The target was a bacterial DUF5615 domain-containing protein.

Target sequence: MRFLIDAQLPIRLARLLREFGYDTIHTRELPAQNKTPDSTINLISLQDKRIVITKDSDFVNSFLASQKPYKLLLISTGNIKNSDLEALFVANLGAMVKLLDQHSYIEVSRDSITVHC

Starting nanobody sequence: QVQLQESGGGLVQPGGSLRLSCAASGFLIKDSIMNWVRQAPGEGREWVSSILPRDSRIYYADSVKGRFTIARDNVKNTLYLLMDSLKSDDTAVYYCARQNEGGIGVGNEDLSWGQGTQVTVSS

This is the structural model for those sequences.
Amino acid sequence: MRFLIDAQLPIRLARLLREFGYDTIHTRELPAQNKTPDSTINLISLQDKRIVITKDSDFVNSFLASQKPYKLLLISTGNIKNSDLEALFVANLGAMVKLLDQHSYIEVSRDSITVHC
Amino acid sequence: QVQLQESGGGLVQPGGSLRLSCAASGFLIKDSIMNWVRQAPGEGREWVSSILPRDSRIYYADSVKGRFTIARDNVKNTLYLLMDSLKSDDTAVYYCARQNEGGIGVGNEDLSWGQGTQVTVSS
Repeated sequence: MRFLIDAQLPIRLARLLREFGYDTIHTRELPAQNKTPDSTINLISLQDKRIVITKDSDFVNSFLASQKPYKLLLISTGNIKNSDLEALFVANLGAMVKLLDQHSYIEVSRDSITVHC
Repeated sequence: QVQLQESGGGLVQPGGSLRLSCAASGFLIKDSIMNWVRQAPGEGREWVSSILPRDSRIYYADSVKGRFTIARDNVKNTLYLLMDSLKSDDTAVYYCARQNEGGIGVGNEDLSWGQGTQVTVSS
């Protein structure tokens, strides 16, 4: 299972997922870095079968309308400290991975994981 | 073979302290994601704390922040949980768990588990 983390999320989250054994890249590691367009993120996601992790609801519209990216993990925590976001992933990563094996769009808040499709 | 053996549990009054130990064999704790997980009677498993192998980043559940401290001793190959300001809600069996490849979560079968040590907080 492979991930692509959007620029609005910390690169430390990519390093965390790598520690758990998941092939993960962050948009800062791409040639255009934080200026990488959504269309490029969607292309990489589809080509490499990378689940996009993002706070940006514009990816929800693209997913529902055009089935891009490959799979979507939406973060809807609001403002959250990086350490608290990382702890949220540490606590719930197993559940997230199991759901993303069977589903293509999930949403993670501070208090719940929601399966959309 | 991976083996984990917890110790240091017991009966303590509210506000008290305990130190849990987890002796590891068959692997080096410095190279693994190590976890404390607890299970209260009649409840599911609750993640408590984790420590990462390389940069030693440490994470706590909100319910234990500021009261519990995870630590490791790489020479003794032992994981610790220092518990202060204990409450009745902390009553549980505490497990030391090694993260296998592929993730972590409460009830996740991707962990290698110890036998657990009982902590009881009672007045």

All structures and effects on binding described here were inferred by computation, and none was measured.

## Design 1: Ile104Gly/Gly107Asp

With Ile104Gly/Gly107Asp in CDR3, the nanobody was expected to be a stronger binder. Ile104 had rested against target Phe20 and Val90; glycine gave up that packing but kept the backbone hydrogen bond to target Gly94. Position 107, previously without a stable partner, formed a salt bridge to target Lys98, and binder Gly105 gained a backbone hydrogen bond to target Val90. Either the added charge or a closer fit of the loop could have helped. This became the working design.

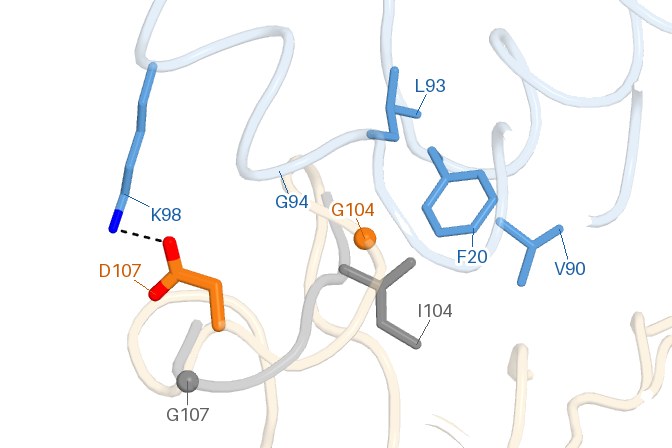
Ile104Gly/Gly107Asp, with old side chains in gray, new ones in orange and target residues, including Phe20, Val90, Gly94 and Lys98, in blue. Throughout, dashed lines are the polar contacts of just the one model drawn; the discussion ignores those that don't recur across predictions.

## Design 2: Tyr59Trp/Glu101Arg/Gly103Lys

The predicted effect of Tyr59Trp/Glu101Arg/Gly103Lys was strongly negative. In CDR2, Tyr59 had hydrogen-bonded to target Glu86 and lain against Glu86, Ala87 and Val90. In CDR3, Glu101 had grazed target Phe20 and Gly21, and the Gly103 backbone had bonded to target Tyr22. The variant could not be placed reliably on the target, leaving added bulk and added positive charge both under suspicion.

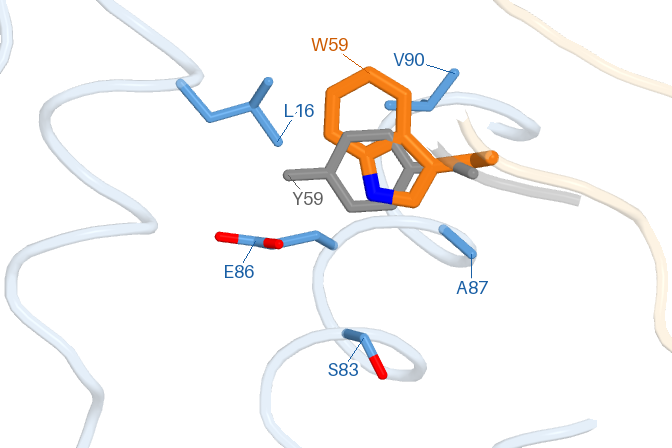
Tyr59Trp beside target Leu16, Glu86, Ala87 and Val90.

## Design 3: Gly104Asn

Gly104Asn alone was expected to give a much weaker binder. The glycine had shared a backbone hydrogen bond with target Gly94, and with asparagine no convincing complex emerged. Since isoleucine had been accommodated here, size alone was an unlikely cause. A polar amide may have been poorly suited to the hydrophobic surface around target Phe20 and Val90.

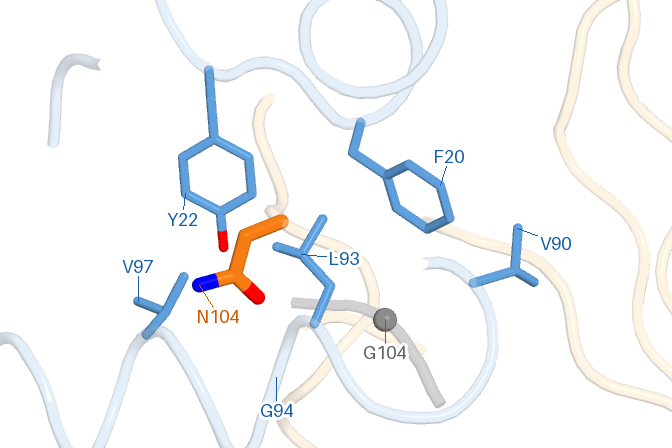
Gly104Asn superimposed on the working design's pose, near target Phe20, Tyr22, Val90 and Gly94.

## Design 4: Gly102Phe/Gly103Glu/Glu109Tyr

Gly102Phe/Gly103Glu/Glu109Tyr had a large negative predicted effect. The backbones of binder Gly102 and Gly103 had bonded to target Phe20 and Tyr22, respectively, while Glu109 had formed a salt bridge with target Lys98. The variant had no dependable binding position. Tyrosine could not supply that charge pair, and side chains on the former glycines may have distorted the loop.

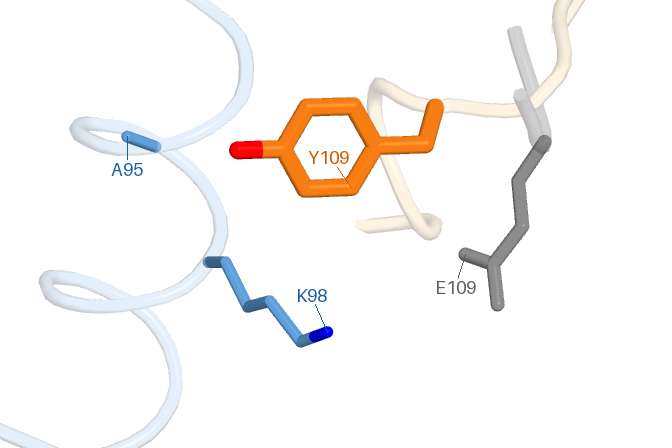
Glu109Tyr with target Ala95 and Lys98.

## Design 5: Tyr59Phe/Gly102Ile

A far weaker binder was expected from Tyr59Phe/Gly102Ile. Phenylalanine lacked the hydroxyl available for bonding to target Glu86, and a branched isoleucine may have hindered the backbone contact between position 102 and target Phe20. No trustworthy complex was obtained, and the shares of the two changes remained unknown.

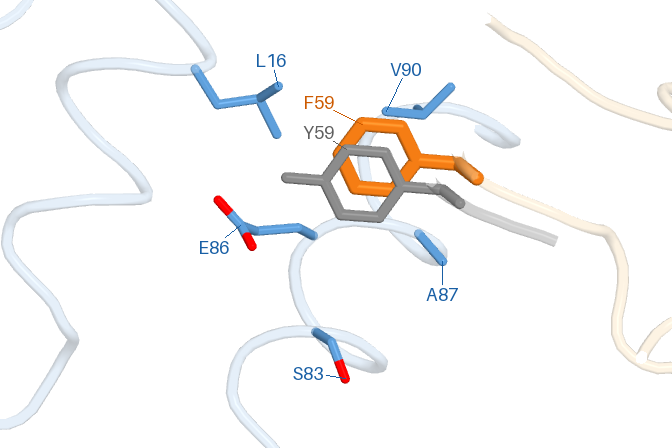
Tyr59Phe beside target Leu16, Glu86, Ala87 and Val90.

## Design 6: Gln99Thr

For Gln99Thr, the predicted effect was about neutral. Threonine leaned on target Phe20 as glutamine had, and binder Asp107 picked up contact with target Gly94. Packing at this CDR3 position apparently did not require the length of glutamine. The working design kept Gln99.

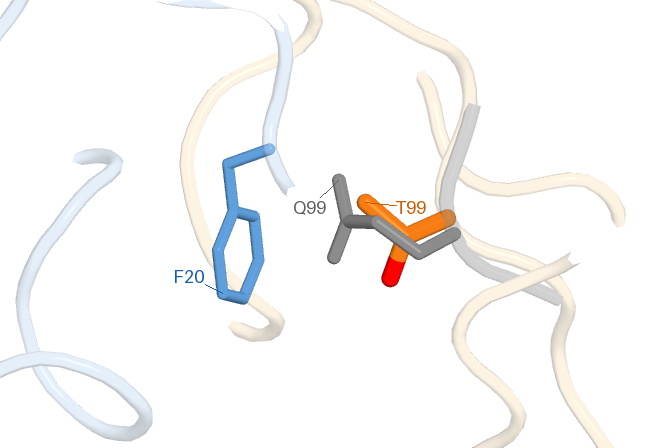
Gln99Thr next to target Phe20.

## Design 7: Ile33His/Gly105Pro

The Ile33His/Gly105Pro variant was expected to be a much weaker binder. Ile33, in CDR1, had packed against target Glu19 and Phe20, and Gly105 had bonded backbone to backbone with target Val90. The new design's position on the target was uncertain. Histidine made a packing site more polar, while proline restricted the backbone and removed its amide hydrogen; either could have been responsible.

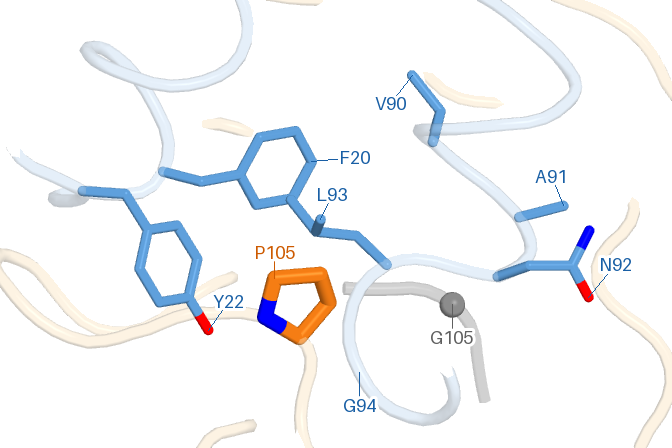
Gly105Pro superimposed on the working design's pose, near target Phe20, Tyr22 and Val90 through Gly94.

## Design 8: Asn108Gly

The predicted effect of Asn108Gly was positive. Asparagine had made no lasting contact and glycine only brushed target Gly94, so the benefit was probably indirect. Binder Asp107 gained a hydrogen bond to the Gly94 backbone, and binder Pro53 came against target Glu19.

Against this, binder Gly102 and Gly105 lost their backbone bonds to target Phe20 and Val90, and binder Asp62 approached the similarly charged target Asp84. Glycine may have allowed a turn that seated Asp107 better. The change was carried into the working design.

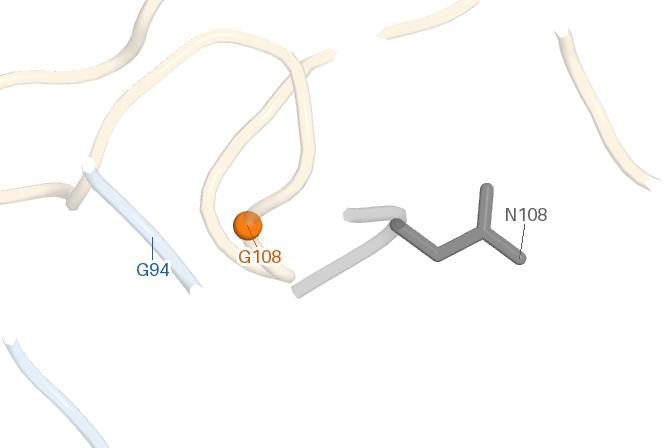
Asn108Gly near target Gly94, with the earlier binder superimposed on the new pose.

## Design 9: Pro53Ala/Asn100Ile/Glu101Pro

Pro53Ala/Asn100Ile/Glu101Pro was expected to make a stronger binder. Where Pro53 had simply packed against target Glu19, the backbones of binder Ala53, Arg54 and Asp55 now hydrogen-bonded to it. Binder Leu52 also settled against Glu19, although Arg54 lost its salt bridge there. In CDR3, position 100 still had no stable partner, and Pro101 lightly touched target Phe20 and Gly21.

Replacing proline freed a backbone amide, which plausibly helped CDR2 cradle the carboxylate, but the CDR3 changes may also have contributed by shaping their loop. All three entered the working design.

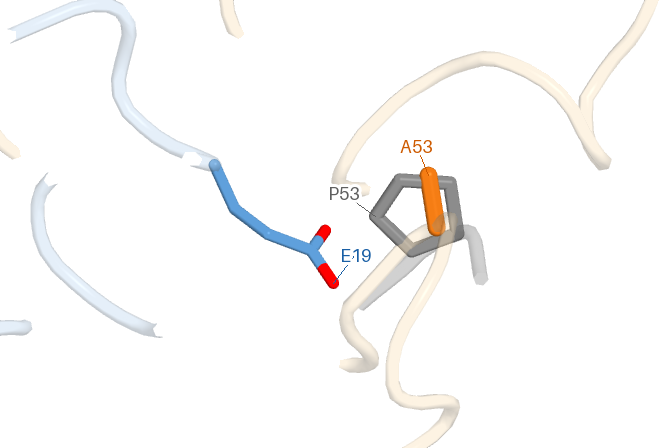
Pro53Ala next to target Glu19.

## Design 10: Arg54Asn/Asp55Asn/Asp107Pro

With Arg54Asn/Asp55Asn/Asp107Pro, the predicted effect was sharply negative. Neither asparagine kept the backbone bonds to target Glu19. Asp107 had lain against target Ala91, Asn92 and Gly94 and bonded to the backbones of Gly94 and Ala95, whereas proline met target Phe20 instead. Binder Trp47 and Arg57 also lost contacts with target Ala87 and Arg12, respectively, suggesting that the whole nanobody had shifted.

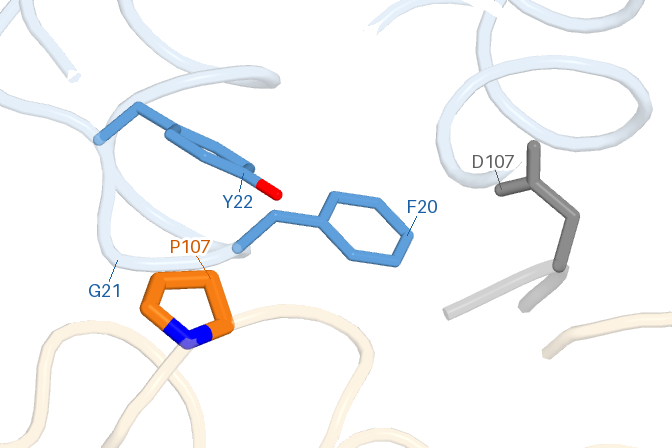
Asp107Pro near target Phe20, Gly21 and Tyr22, with the earlier binder superimposed on the new pose.

## Design 11: Ile33His/Gly102Ala

After Ile33His/Gly102Ala, the nanobody was expected to be a far weaker binder. His33 still packed against target Glu19 and Phe20 and even added a hydrogen bond to the Glu19 backbone. However, Gly102 in the working design had backbone bonds to target Phe20 and Tyr22, and alanine merely skimmed them. Binder Leu52 moved from target Leu16 and Glu19 to Phe20, and binder Ala53 lost its bond to Glu19. The new hydrogen bond apparently could not offset these disturbances.

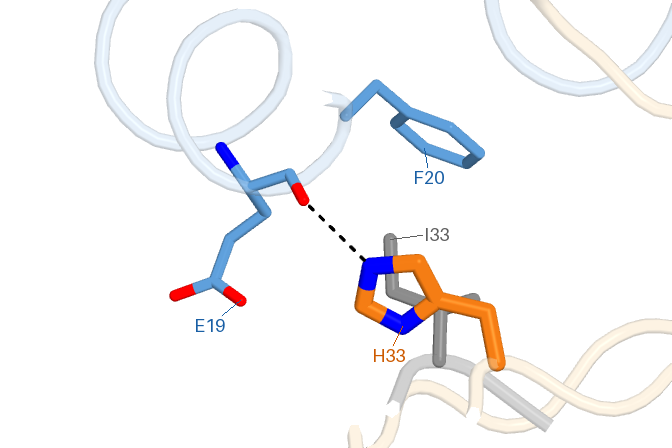
Ile33His beside target Glu19 and Phe20.

## Design 12: Gly103His

Gly103His left predicted binding essentially unchanged. Both residues made only glancing contact with target Tyr22, suggesting room for a side chain here but little for histidine to grip. The working design retained glycine.

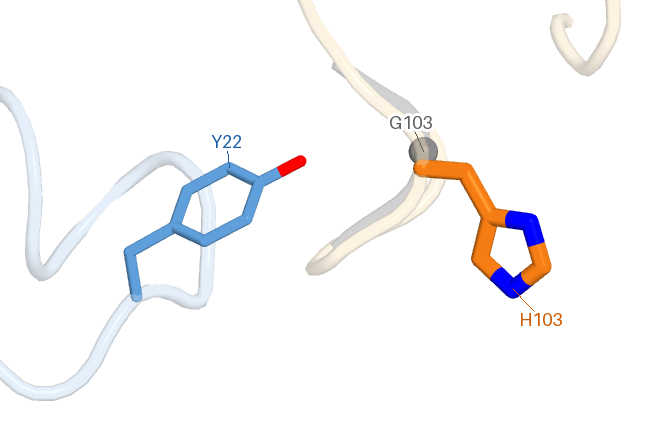
Gly103His next to target Tyr22.

## Design 13: Leu52Ser/Ala53Asn/Gln99Tyr

A strongly negative effect was predicted for Leu52Ser/Ala53Asn/Gln99Tyr. Leu52 had covered target Leu16 and Glu19, the Ala53 backbone had bonded to Glu19, and Gln99 had rested on target Phe20. No reliable arrangement was found for the variant. Serine may have removed useful hydrophobic surface, or either larger residue may have crowded its site.

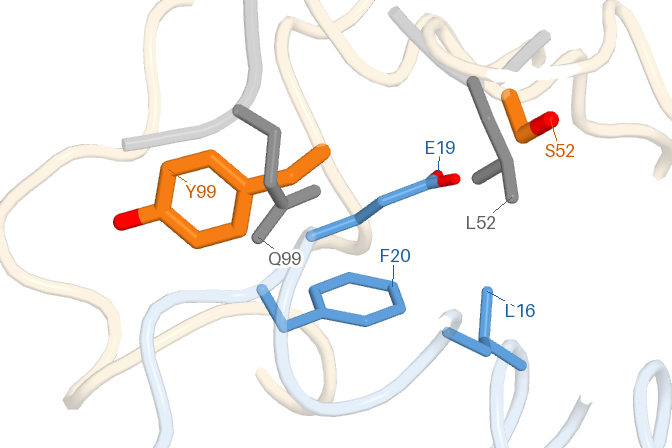
Leu52Ser and Gln99Tyr with target Leu16, Glu19 and Phe20.

## Design 14: Ile33Phe

The single change Ile33Phe was expected to yield a much weaker binder. Phenylalanine kept the contacts with target Glu19 and Phe20, but binder Tyr59 left target Leu16, and binder Gly104 and Val106 lost backbone bonds to target Tyr22 and Val90, respectively. Binder Gly103 gained a backbone bond to Tyr22. The larger ring may have nudged the neighboring loops out of place, as the histidine ring may have done earlier.

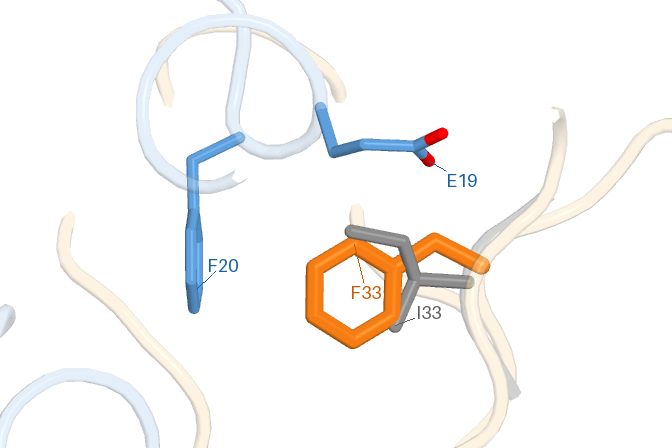
Ile33Phe beside target Glu19 and Phe20.

## Design 15: Gly108Asp

The predicted effect of Gly108Asp was large and negative. Aspartate found no stable partner, where glycine had grazed target Gly94. Binder Val106 lost both its packing and its backbone bond with target Val90, and binder Arg57 lost its bond to the backbone of target Arg12. With both asparagine and aspartate faring worse than glycine, this position probably served the shape of the loop.

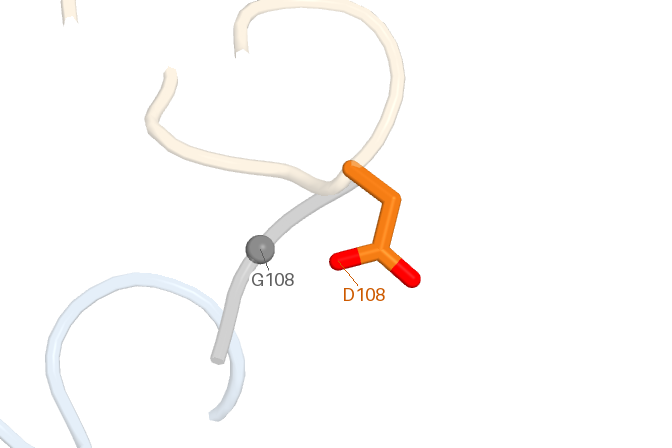
Gly108Asp, with the earlier binder superimposed on the new pose and no target residue near enough to be drawn.

## Design 16: Arg54Ser/Ser56Asp/Asp107Gly

Arg54Ser/Ser56Asp/Asp107Gly was expected to be a far weaker binder. Ser54 kept the backbone bond to target Glu19 and added a side-chain bond, while position 56 remained without a steady contact. Gly107 only brushed target Ala91, Gly94 and Ala95, on the helix that aspartate had gripped. Binder Asp55, Arg57 and Val106 lost hydrogen bonds to target Glu19, Arg12 and Val90, respectively, so the loosening appeared to involve both CDR2 and CDR3.

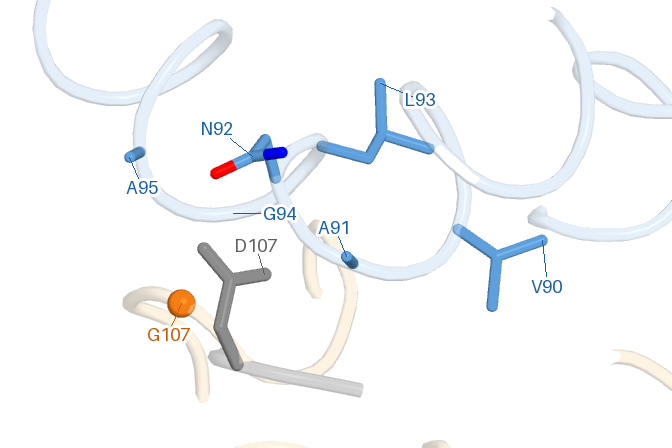
Asp107Gly beside target Val90 through Ala95.

## Design 17: Asp107Gly

On its own, Asp107Gly had a strongly negative predicted effect. The packing against target Ala91, Asn92 and Gly94 disappeared, as did the bonds to the Gly94 and Ala95 backbones. Binder Arg57, Tyr59 and Gly102 also lost contacts with target Arg12, Leu16 and Tyr22, respectively. Asp107 therefore seemed to anchor the wider interface, and its removal could have been enough to explain the preceding result.

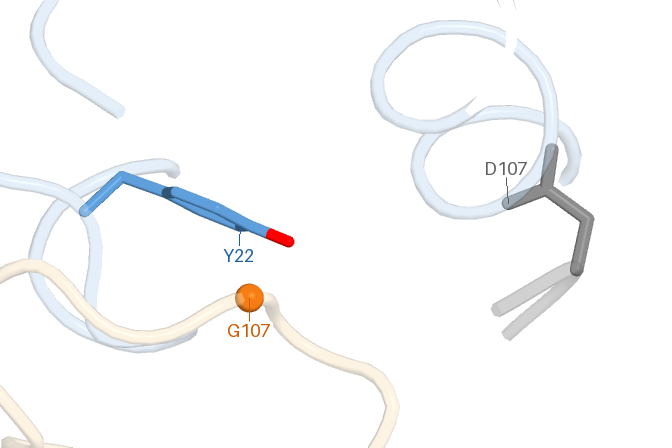
Asp107Gly near target Tyr22, with the earlier binder superimposed on the new pose.

## The resulting nanobody

Design 9 was the best overall and was expected to be a much stronger binder than the starting nanobody. It carried Pro53Ala/Asn100Ile/Glu101Pro/Ile104Gly/Gly107Asp/Asn108Gly, and its interface was predicted with confidence.

Final sequence: QVQLQESGGGLVQPGGSLRLSCAASGFLIKDSIMNWVRQAPGEGREWVSSILARDSRIYYADSVKGRFTIARDNVKNTLYLLMDSLKSDDTAVYYCARQIPGGGGVDGEDLSWGQGTQVTVSS

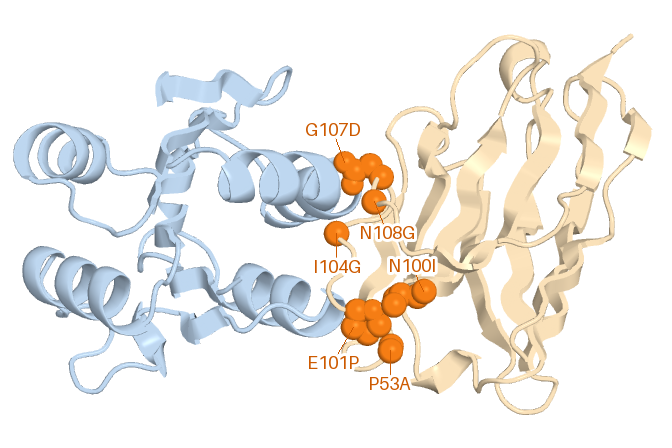
The whole final complex, with the target in pale blue, the binder in pale orange and side chains that differ from the start as orange spheres.

## What the predictions favored

The predictions favored a binder that used its backbone extensively. In CDR3, Gly102 bonded to target Phe20 and Tyr22, Gly104 to Tyr22, and Val106 to target Val90. Single changes most clearly supported aspartate at 107, which bonded to the target backbone at Gly94 and Ala95, and glycine at 108, which probably let the loop turn. In CDR2, the backbone of residues 53 to 55 held target Glu19, an arrangement seen once alanine had replaced proline at 53 alongside other changes.

Around these bonds, the favored design packed aliphatic Ile33 and Leu52 against the target patch of Leu16, Glu19 and Phe20, and aromatic Trp47 and Tyr59 against target Ala87 and Val90. Binder Arg57 and Lys65 formed salt bridges with target Glu86 and Asp84, although neither they nor Trp47 were varied. Binder position 99 accepted threonine and position 103 histidine, without gain.

The predictions disfavored a ring at binder position 33, asparagine at 104, loss of the aspartate at 107, and asparagine or aspartate at 108. Replacements of Leu52, Arg54, Tyr59, Gly102 or Gly105 also fared poorly, but only ever in company with other changes, so the case for preserving each of them was less certain.